# Redesigning an antibody against a tripartite tricarboxylate transporter substrate-binding protein

The surface this antibody Fv covers is built from a helix, the loop that follows it, and nearby loops and strands. It belongs to a tripartite tricarboxylate transporter substrate-binding protein from Cupriavidus metallidurans. All structures and binding effects here are predictions, and none has been measured.

Target sequence: MQHQAQTSLISNSLVTTVPLIIVTAANSPIKDLRQLVSMAKARPGQITFGCAGNGSGSHLAGELLSTMAGVKMNHVPYKGDAPSLTDVLGQQINVALPTSLAGMPQVKSGKLRALAVTSKTRLPSLPDVPTVDEALGINGYEAVSWGGFMVPSGTSQAIIGVVSENGK

Starting antibody: VH: EVQLVESGGGLVQPGGSLRLSCAASGFTDDNPLIHWVRQAPGKGLEWVASINTDVDETYYADSVKGRFTISADTSKNTAYLQMNSLRAEDTAVYYCAREKKFPGGDYFLAYWGQGTLVTVSS VL: DIQMTQSPSSLSASVGDRVTITCRASQSIRNLLAWYQQKPGKAPKLLIYSASSLQSGVPSRFSGSRSGTDFTLTISSLQPEDFATYYCQQYWGDTPFGATFGQGTKVEIK

Co-folded model of the target and the binder:
Amino acid sequence: MQHQAQTSLISNSLVTTVPLIIVTAANSPIKDLRQLVSMAKARPGQITFGCAGNGSGSHLAGELLSTMAGVKMNHVPYKGDAPSLTDVLGQQINVALPTSLAGMPQVKSGKLRALAVTSKTRLPSLPDVPTVDEALGINGYEAVSWGGFMVPSGTSQAIIGVVSENGK
Amino acid sequence: EVQLVESGGGLVQPGGSLRLSCAASGFTDDNPLIHWVRQAPGKGLEWVASINTDVDETYYADSVKGRFTISADTSKNTAYLQMNSLRAEDTAVYYCAREKKFPGGDYFLAYWGQGTLVTVSS
Amino acid sequence: DIQMTQSPSSLSASVGDRVTITCRASQSIRNLLAWYQQKPGKAPKLLIYSASSLQSGVPSRFSGSRSGTDFTLTISSLQPEDFATYYCQQYWGDTPFGATFGQGTKVEIK
Repeated sequence: MQHQAQTSLISNSLVTTVPLIIVTAANSPIKDLRQLVSMAKARPGQITFGCAGNGSGSHLAGELLSTMAGVKMNHVPYKGDAPSLTDVLGQQINVALPTSLAGMPQVKSGKLRALAVTSKTRLPSLPDVPTVDEALGINGYEAVSWGGFMVPSGTSQAIIGVVSENGK
Repeated sequence: EVQLVESGGGLVQPGGSLRLSCAASGFTDDNPLIHWVRQAPGKGLEWVASINTDVDETYYADSVKGRFTISADTSKNTAYLQMNSLRAEDTAVYYCAREKKFPGGDYFLAYWGQGTLVTVSS
Repeated sequence: DIQMTQSPSSLSASVGDRVTITCRASQSIRNLLAWYQQKPGKAPKLLIYSASSLQSGVPSRFSGSRSGTDFTLTISSLQPEDFATYYCQQYWGDTPFGATFGQGTKVEIK
């Protein structure tokens, strides 16, 4: 009973998905996502990424990147995107994974460098920013954050940061 | 007891080639980076090249890119620096160096060999 | 690309003097800075890691500090064995793994 009810409720809800942006400070030496991965391979655990809390979509998106790229990075939890962006701008951490909504103003202003978007396809608002798959030459990376609205059934479901290599 | 021992230095004419070796012993950590750092007579320290032995990725200073090749044979715990098209400005003591991971998760060059002298002179 | 500016290039001091040496990074490198001592004919020796942490076996008269992009090595009471050249070095580098060294500071005893 409980499993069926929860499944039916999720199936009939529109989940608004918001992709994340992998960002660094514009004056960071990290110029693209492939360089970030190369640095993380050479010094496991040195690269820090900021997320919006333990178990958040940004935390899981960073862990998925680490797994699919075969690296180890150090997660730093924050209470939301704003404090993580403050610290990446001050170069207290190497990268952050804000929602596209939270990160876009600073990317557009040139204070942040967008290394990749976590969606399957590029964002129309950031046409020059690659996906993780494009940047690394891999297949099957997708991570999104979601918010729940009650909507017609047939809407995509997105769970925080979960994409199987084999189950696109 | 951690040791790094460089060898293969010597006198060579401009345009010549030389291969340096760095033999490592006593290492128990898994840091995969091996570095070459050089010091011209009376000058400071200059990073030359690095190899990540876990993934065979190599990195070079602009001053040596295209002329020097770093490699490693992990079965012999030895790294190499093949130096081609040598120039007078390549004259230096060449150090092999390795990192240690420190508290807080950062890496610093804690292990250095005693160096081997390369002289490029016509 | 990140530049390290070390000063002074040389100094003379007496035994017992307080000596300070500075490095300035051209942009933020957090605390990813090390200090090395090198005596003539010897390899560099790590003194300070992470800007302010003392390496094992290094005398407590050595200390490091950071203020923004300015880093300072201090010898609180210079000893005869401290006659050497000192280098700062950072890893937040111009290439993925390139180390950038300051040009060095030669400390001479009067």

Antibody residues are marked heavy or light, and are numbered sequentially along each chain. Each round makes one change to the reference, the best design so far.

## Round 1: phenylalanine in place of light Trp92

Problem: Does phenylalanine in place of light Trp92, in CDR-L3, improve or worsen predicted binding?

Solution: It worsens it, so tryptophan stays. Tryptophan rests against target Pro29 and Asn94 and hydrogen-bonds to target Gln91. Phenylalanine keeps only the Pro29 contact, probably because it is smaller and lacks a ring NH. Heavy Asn52 also loses contact with target Ala42.

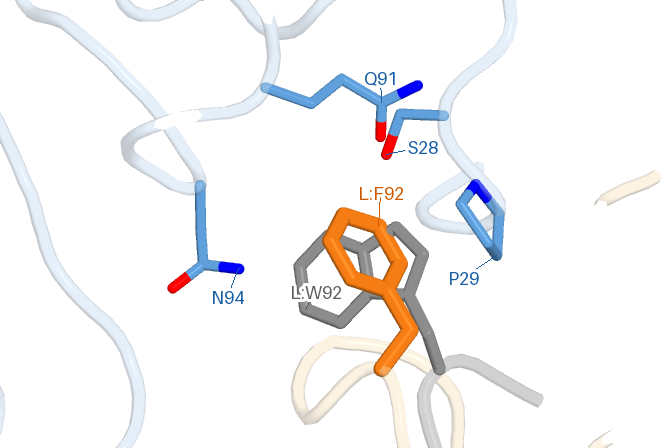
Light Trp92 (gray) and its phenylalanine replacement (orange) appear with target Ser28, Pro29, Gln91 and Asn94 (blue). In every panel, a dashed line is a polar contact in that particular model; some don't hold up in repeat predictions, and the text doesn't count them.

## Round 2: glutamate in place of light Tyr91

Problem: Does glutamate in place of light Tyr91, in CDR-L3, compromise binding?

Solution: No, it roughly matches the reference in the prediction. Tyrosine's packing against target Arg43 becomes a salt bridge, but light Arg30 and Trp92 lose hydrogen bonds to the target's Gln92 backbone and Gln91, respectively. Gain and losses may cancel, and tyrosine stays.

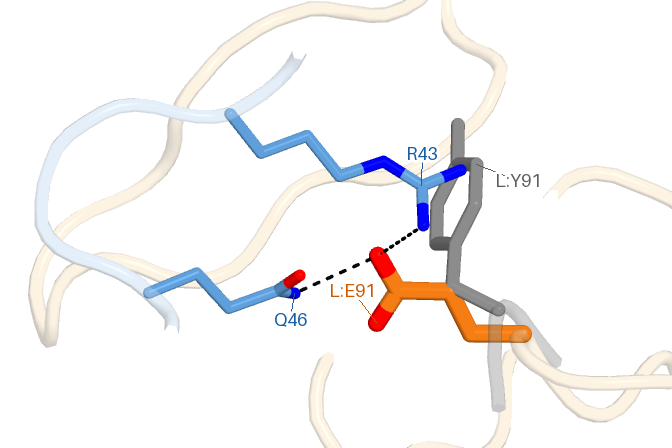
Glutamate replaces light Tyr91 near target Arg43 and Gln46.

## Round 3: aspartate in place of heavy Asn52

Problem: Could aspartate in place of heavy Asn52, in CDR-H2, give a tighter hold?

Solution: No, the predicted hold is looser, so asparagine remains. Asparagine lies against target Ala42, whereas aspartate only grazes it and target Ser38. The two are similar in shape, so the cost may come from putting a charge beside a nonpolar methyl group.

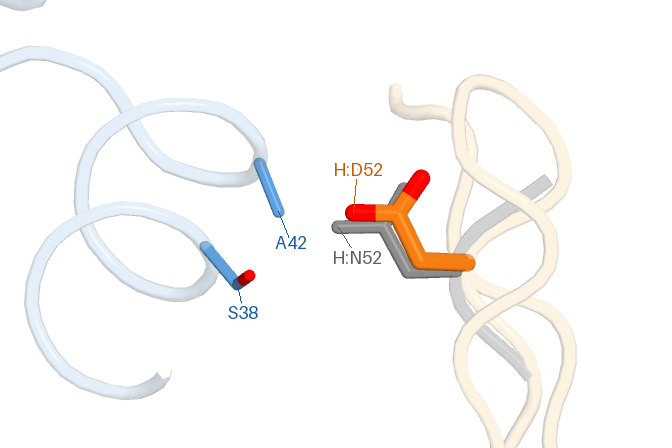
Aspartate replaces heavy Asn52 near target Ser38 and Ala42, with the old antibody overlaid on the new pose.

## Round 4: asparagine in place of heavy Gly105

Problem: Can you tell whether asparagine in place of heavy Gly105, in CDR-H3, improves or worsens binding?

Solution: It improves predicted binding and joins the reference. Glycine only skims target Gly45 and Gln46, while asparagine settles against Gly45. Giving this position a side chain seems to outweigh the loss of heavy Lys101's hydrogen bond to the backbone of target Pro44.

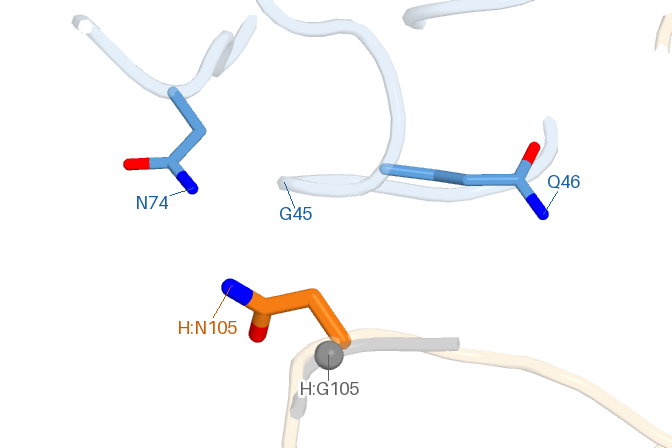
Asparagine replaces heavy Gly105 near target Gly45, Gln46 and Asn74.

## Round 5: phenylalanine in place of light Trp92

Problem: With heavy Asn105 present, does phenylalanine in place of light Trp92 compromise binding?

Solution: No, predicted binding is about equal, and tryptophan is retained. In this reference, tryptophan touches and hydrogen-bonds to target Gln91 alone. Phenylalanine meets target Pro29 instead, apparently an even trade.

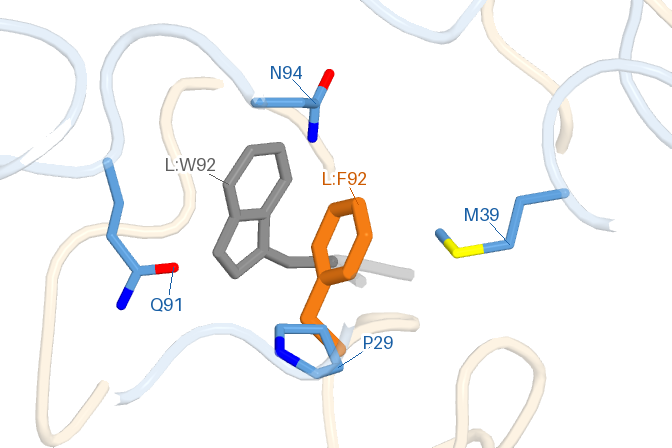
Phenylalanine replaces light Trp92 near target Pro29, Met39, Gln91 and Asn94.

## Round 6: serine in place of heavy Asn105

Problem: Could serine in place of heavy Asn105 tighten the hold?

Solution: No, the modelled hold stays similar, and the reference keeps asparagine. Both side chains sit against target Gly45, which suggests that either small polar residue suits this loop.

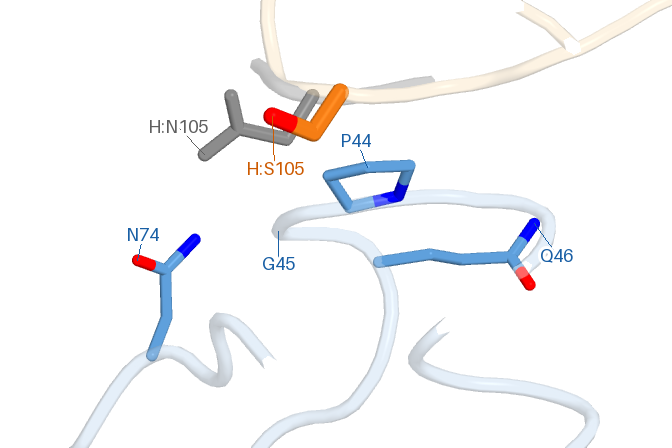
Serine replaces heavy Asn105 near target Pro44, Gly45, Gln46 and Asn74.

## Round 7: valine in place of heavy Asn31

Problem: Does valine in place of heavy Asn31, in CDR-H1, improve or worsen binding?

Solution: It improves computed binding and is carried forward. Asparagine only brushes target Ala42, and valine makes no lasting target contact, so direct contacts do not explain the gain. Elsewhere, light Gln27 gains a hydrogen bond to target Gln91, while heavy Tyr59 loses one to target Ser38. The antibody may sit a little differently.

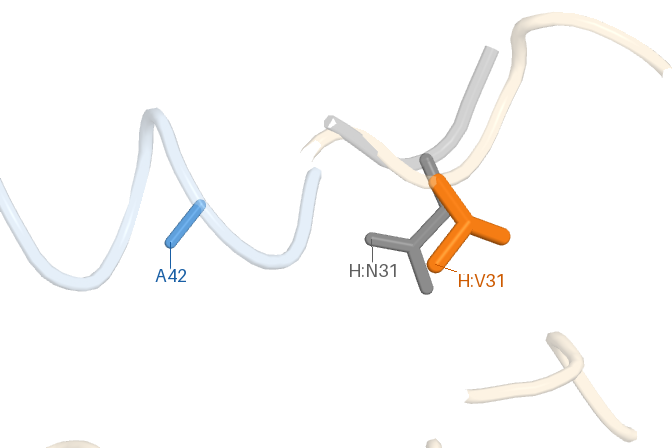
Valine replaces heavy Asn31, shown with target Ala42.

## Round 8: tryptophan in place of heavy Tyr107

Problem: Does tryptophan in place of heavy Tyr107, in CDR-H3, compromise binding?

Solution: Yes, predicted binding suffers, so tyrosine stays. Both residues lie against target Arg43 and Gln46 and hydrogen-bond to the backbone of target Pro44. Tryptophan adds packing with Pro44, and heavy Tyr59 regains its bond to target Ser38. However, light Gln27 and Trp92 lose their bonds to target Gln91, perhaps because the larger ring shifts the fit.

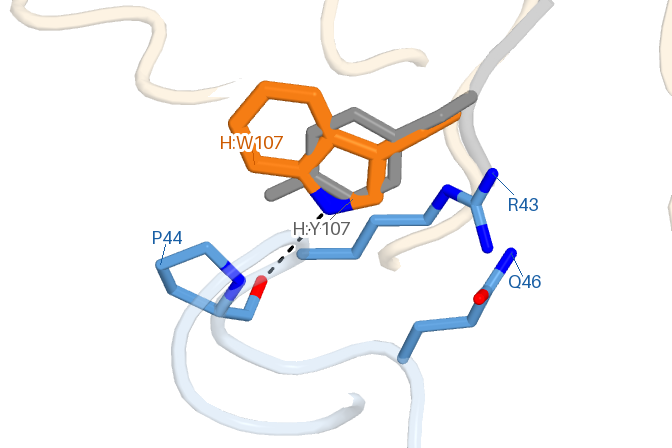
Tryptophan replaces heavy Tyr107 near target Arg43, Pro44 and Gln46.

## Round 9: phenylalanine in place of heavy Leu33

Problem: Could phenylalanine in place of heavy Leu33, in CDR-H1, give a tighter hold?

Solution: No, a far looser hold is predicted, and leucine remains. Leucine fits against target Ala42 and Arg43. A rigid ring may be too bulky there, but the altered complex cannot be modelled reliably, so its contacts are unknown.

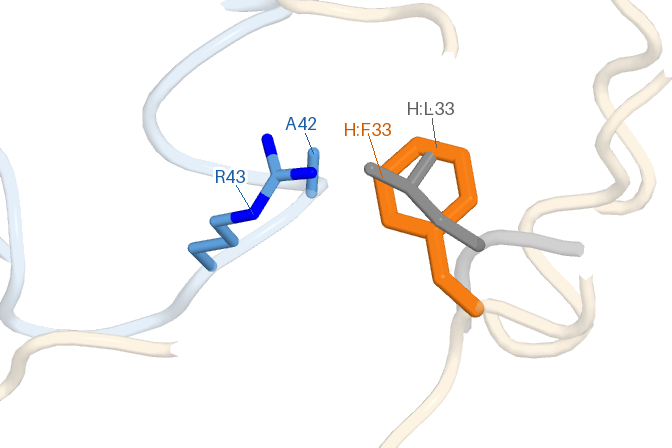
Phenylalanine replaces heavy Leu33, shown with target Ala42 and Arg43.

## Round 10: leucine in place of heavy Val55

Problem: Does leucine in place of heavy Val55, in CDR-H2, help or harm binding?

Solution: It harms predicted binding, so valine is kept. Both residues touch target Lys41, leaving no clear local explanation. Across the interface, light Gln27 loses its hydrogen bond to target Gln91, which may contribute.

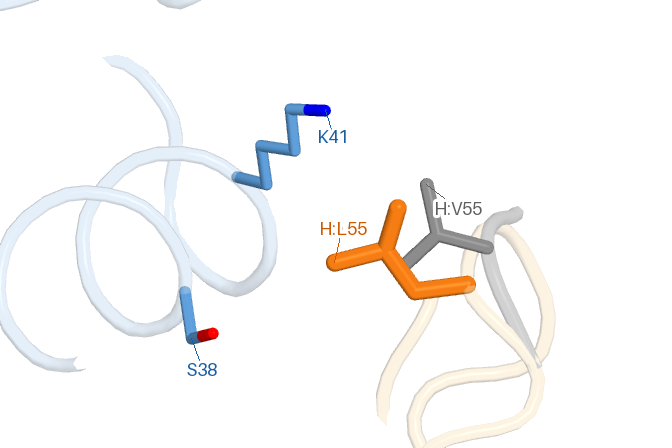
Leucine replaces heavy Val55 near target Ser38 and Lys41.

## Round 11: tyrosine in place of heavy Asn52

Problem: Does tyrosine in place of heavy Asn52 compromise binding relative to the reference?

Solution: Yes, the predicted loss is large, and asparagine stays. Asparagine now scarcely reaches target Lys41 and Ala42, while tyrosine presses against both and hydrogen-bonds to the Lys41 backbone. Yet heavy Val55 loses its own Lys41 contact, and light Gln27 its bond to target Gln91. The ring seems to gain its contacts by displacing others.

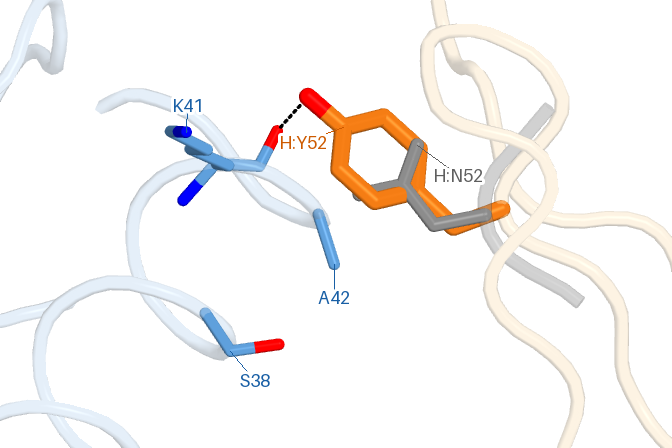
Tyrosine replaces heavy Asn52 near target Ser38, Lys41 and Ala42.

## Round 12: phenylalanine in place of light Trp92

Problem: With heavy Val31 also present, could phenylalanine in place of light Trp92 tighten the hold?

Solution: No, the computed hold loosens, so tryptophan remains. Here it spans target Pro29, Gln91 and Asn94 and hydrogen-bonds to Gln91, which phenylalanine merely grazes. Light Gln27 also loses its Gln91 bond, although heavy Asn105 gains one to the backbone of target Gly45. Taken with rounds 1 and 5, this suggests the smaller ring is costly when tryptophan bridges target Pro29 and Asn94.

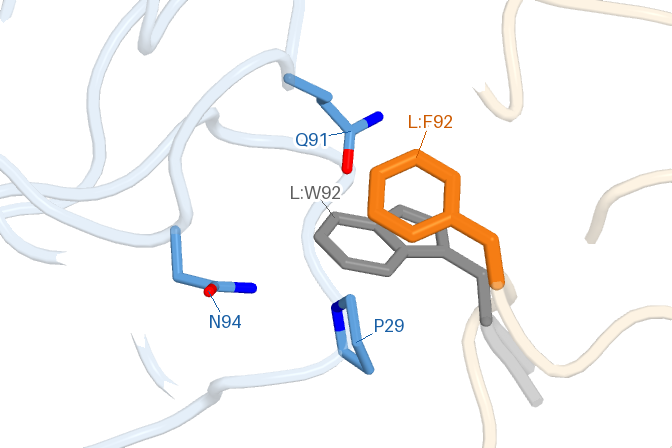
Phenylalanine replaces light Trp92 near target Pro29, Gln91 and Asn94.

## Round 13: glutamate in place of heavy Tyr107

Problem: Can you tell whether glutamate in place of heavy Tyr107 improves or worsens binding?

Solution: It greatly worsens predicted binding and is dropped. Tyrosine covers target Arg43 and Gln46 and bonds to the target's Pro44 backbone. The glutamate complex is too uncertain to read, but a charge complementary to arginine seems a poor substitute for that broad ring.

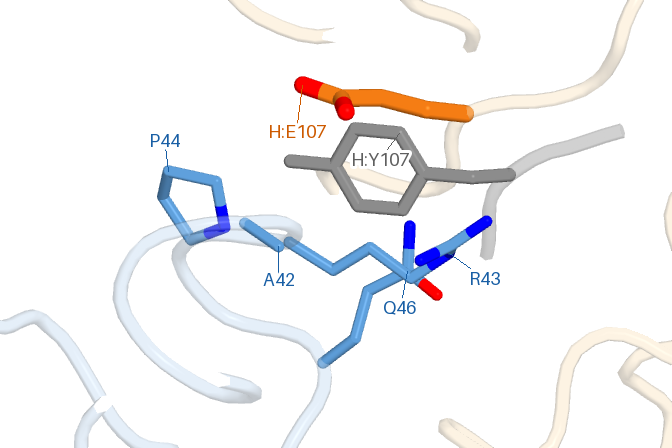
Glutamate replaces heavy Tyr107, shown with target Ala42, Arg43, Pro44 and Gln46.

## Round 14: leucine in place of light Pro96

Problem: Does leucine in place of light Pro96, in CDR-L3, compromise binding?

Solution: No, it is predicted to roughly match the reference, which keeps proline. Proline contacts target Met39, and its backbone hydrogen-bonds to target Arg43. Leucine only skims target Pro29 and Gln35, so the contacts do not explain why it is tolerated.

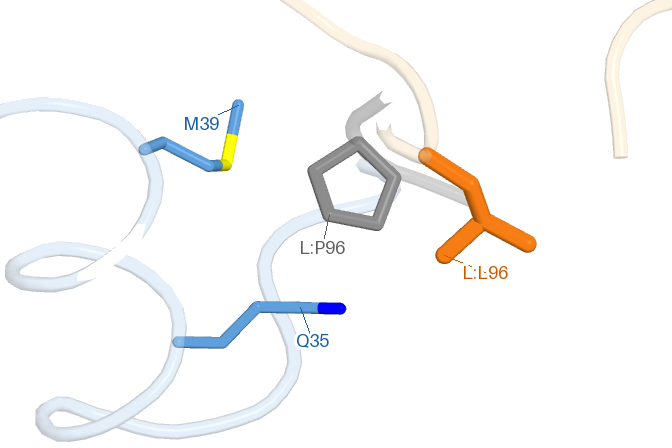
Leucine replaces light Pro96 near target Gln35 and Met39.

## Round 15: leucine in place of heavy Pro32

Problem: Could leucine in place of heavy Pro32, in CDR-H1, give a firmer hold?

Solution: No, a looser hold is expected, and proline stays. Either residue meets target Ala42, but with leucine, light Gln27 loses its bond to target Gln91. Proline's constrained backbone may help keep the loop in shape.

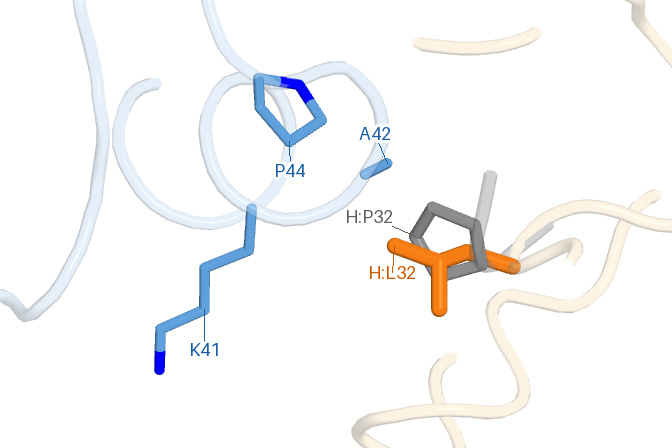
Leucine replaces heavy Pro32 near target Lys41, Ala42 and Pro44.

## Round 16: leucine in place of heavy Asn105

Problem: Does leucine in place of heavy Asn105 improve or worsen binding?

Solution: It worsens modelled binding, so asparagine is retained. Leucine preserves the contact with target Gly45, and heavy Glu99 gains packing against target Arg43, so the contacts do not account for the decline. Since serine is tolerated, this spot may prefer small polar side chains to greasy ones.

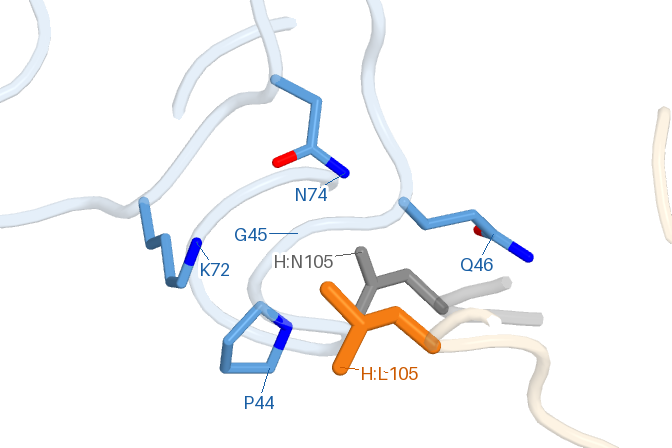
Leucine replaces heavy Asn105 near target Pro44, Gly45, Gln46, Lys72 and Asn74.

## Round 17: isoleucine in place of light Gly93

Problem: Does isoleucine in place of light Gly93, in CDR-L3, compromise binding?

Solution: Yes, predicted binding weakens, and glycine stays. Isoleucine leans on target Pro29, which glycine hardly reaches, but light Trp92 loses its contact there. Heavy Val55 also parts from target Lys41, and light Gln27 loses its bond to target Gln91. Crowding probably outweighs a new hydrogen bond from heavy Asn105 to the target's Gly45 backbone.

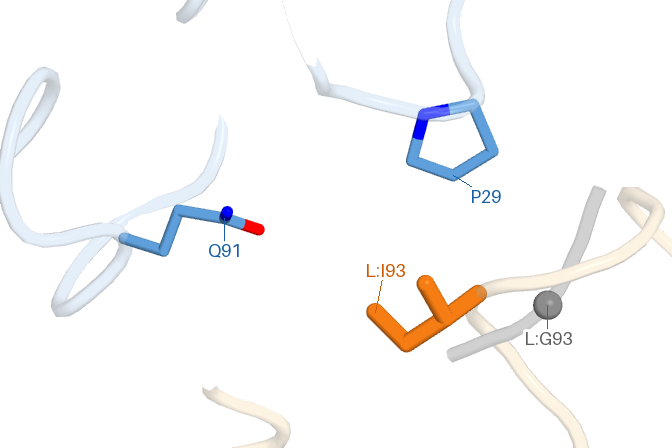
Isoleucine replaces light Gly93 near target Pro29 and Gln91.

## What this target wants from a binder

The best design comes from round 7, with asparagine in place of heavy Gly105 and valine in place of heavy Asn31. Its predicted binding is far better than the starting antibody's, and its interface is modelled with moderate confidence.

Final antibody: VH: EVQLVESGGGLVQPGGSLRLSCAASGFTDDVPLIHWVRQAPGKGLEWVASINTDVDETYYADSVKGRFTISADTSKNTAYLQMNSLRAEDTAVYYCAREKKFPGNDYFLAYWGQGTLVTVSS VL: DIQMTQSPSSLSASVGDRVTITCRASQSIRNLLAWYQQKPGKAPKLLIYSASSLQSGVPSRFSGSRSGTDFTLTISSLQPEDFATYYCQQYWGDTPFGATFGQGTKVEIK

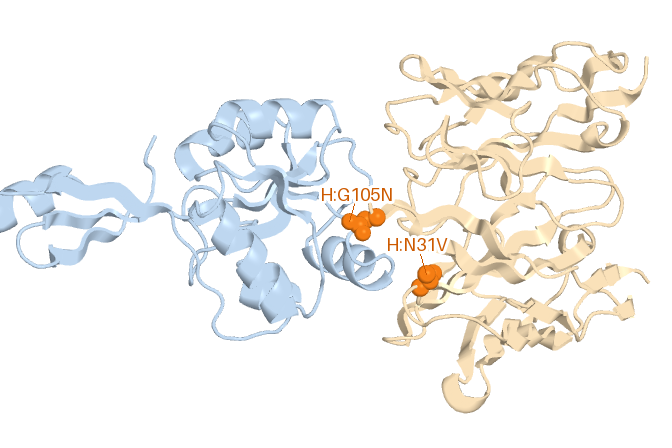
The whole final complex shows the target in pale blue and the antibody in pale orange, with heavy Val31 and Asn105 as orange spheres.

The predictions favor a close fit around target Ala42 and Arg43. Nonpolar heavy Pro32, heavy Leu33 and light Phe97 cover the alanine. The arginine takes a salt bridge from heavy Glu99 and aromatic packing from light Tyr91 and heavy Tyr107. Glutamate is tolerated at light 91, but at heavy 107 tyrosine is preferred to both glutamate and tryptophan.

Around this center, they favor compact heavy Val55 against target Lys41 and a small polar residue at heavy 105 against target Gly45. Tryptophan at light 92 offers reach and a hydrogen bond to target Gln91, which light Gln27 also engages. Valine at heavy 31 appears to help indirectly.

The predictions argue against aspartate at heavy 52, leucine at heavy 105, and added bulk at heavy 32, 55 and light 93. The largest predicted losses come from aromatic rings at heavy 33 or 52 and from glutamate at heavy 107.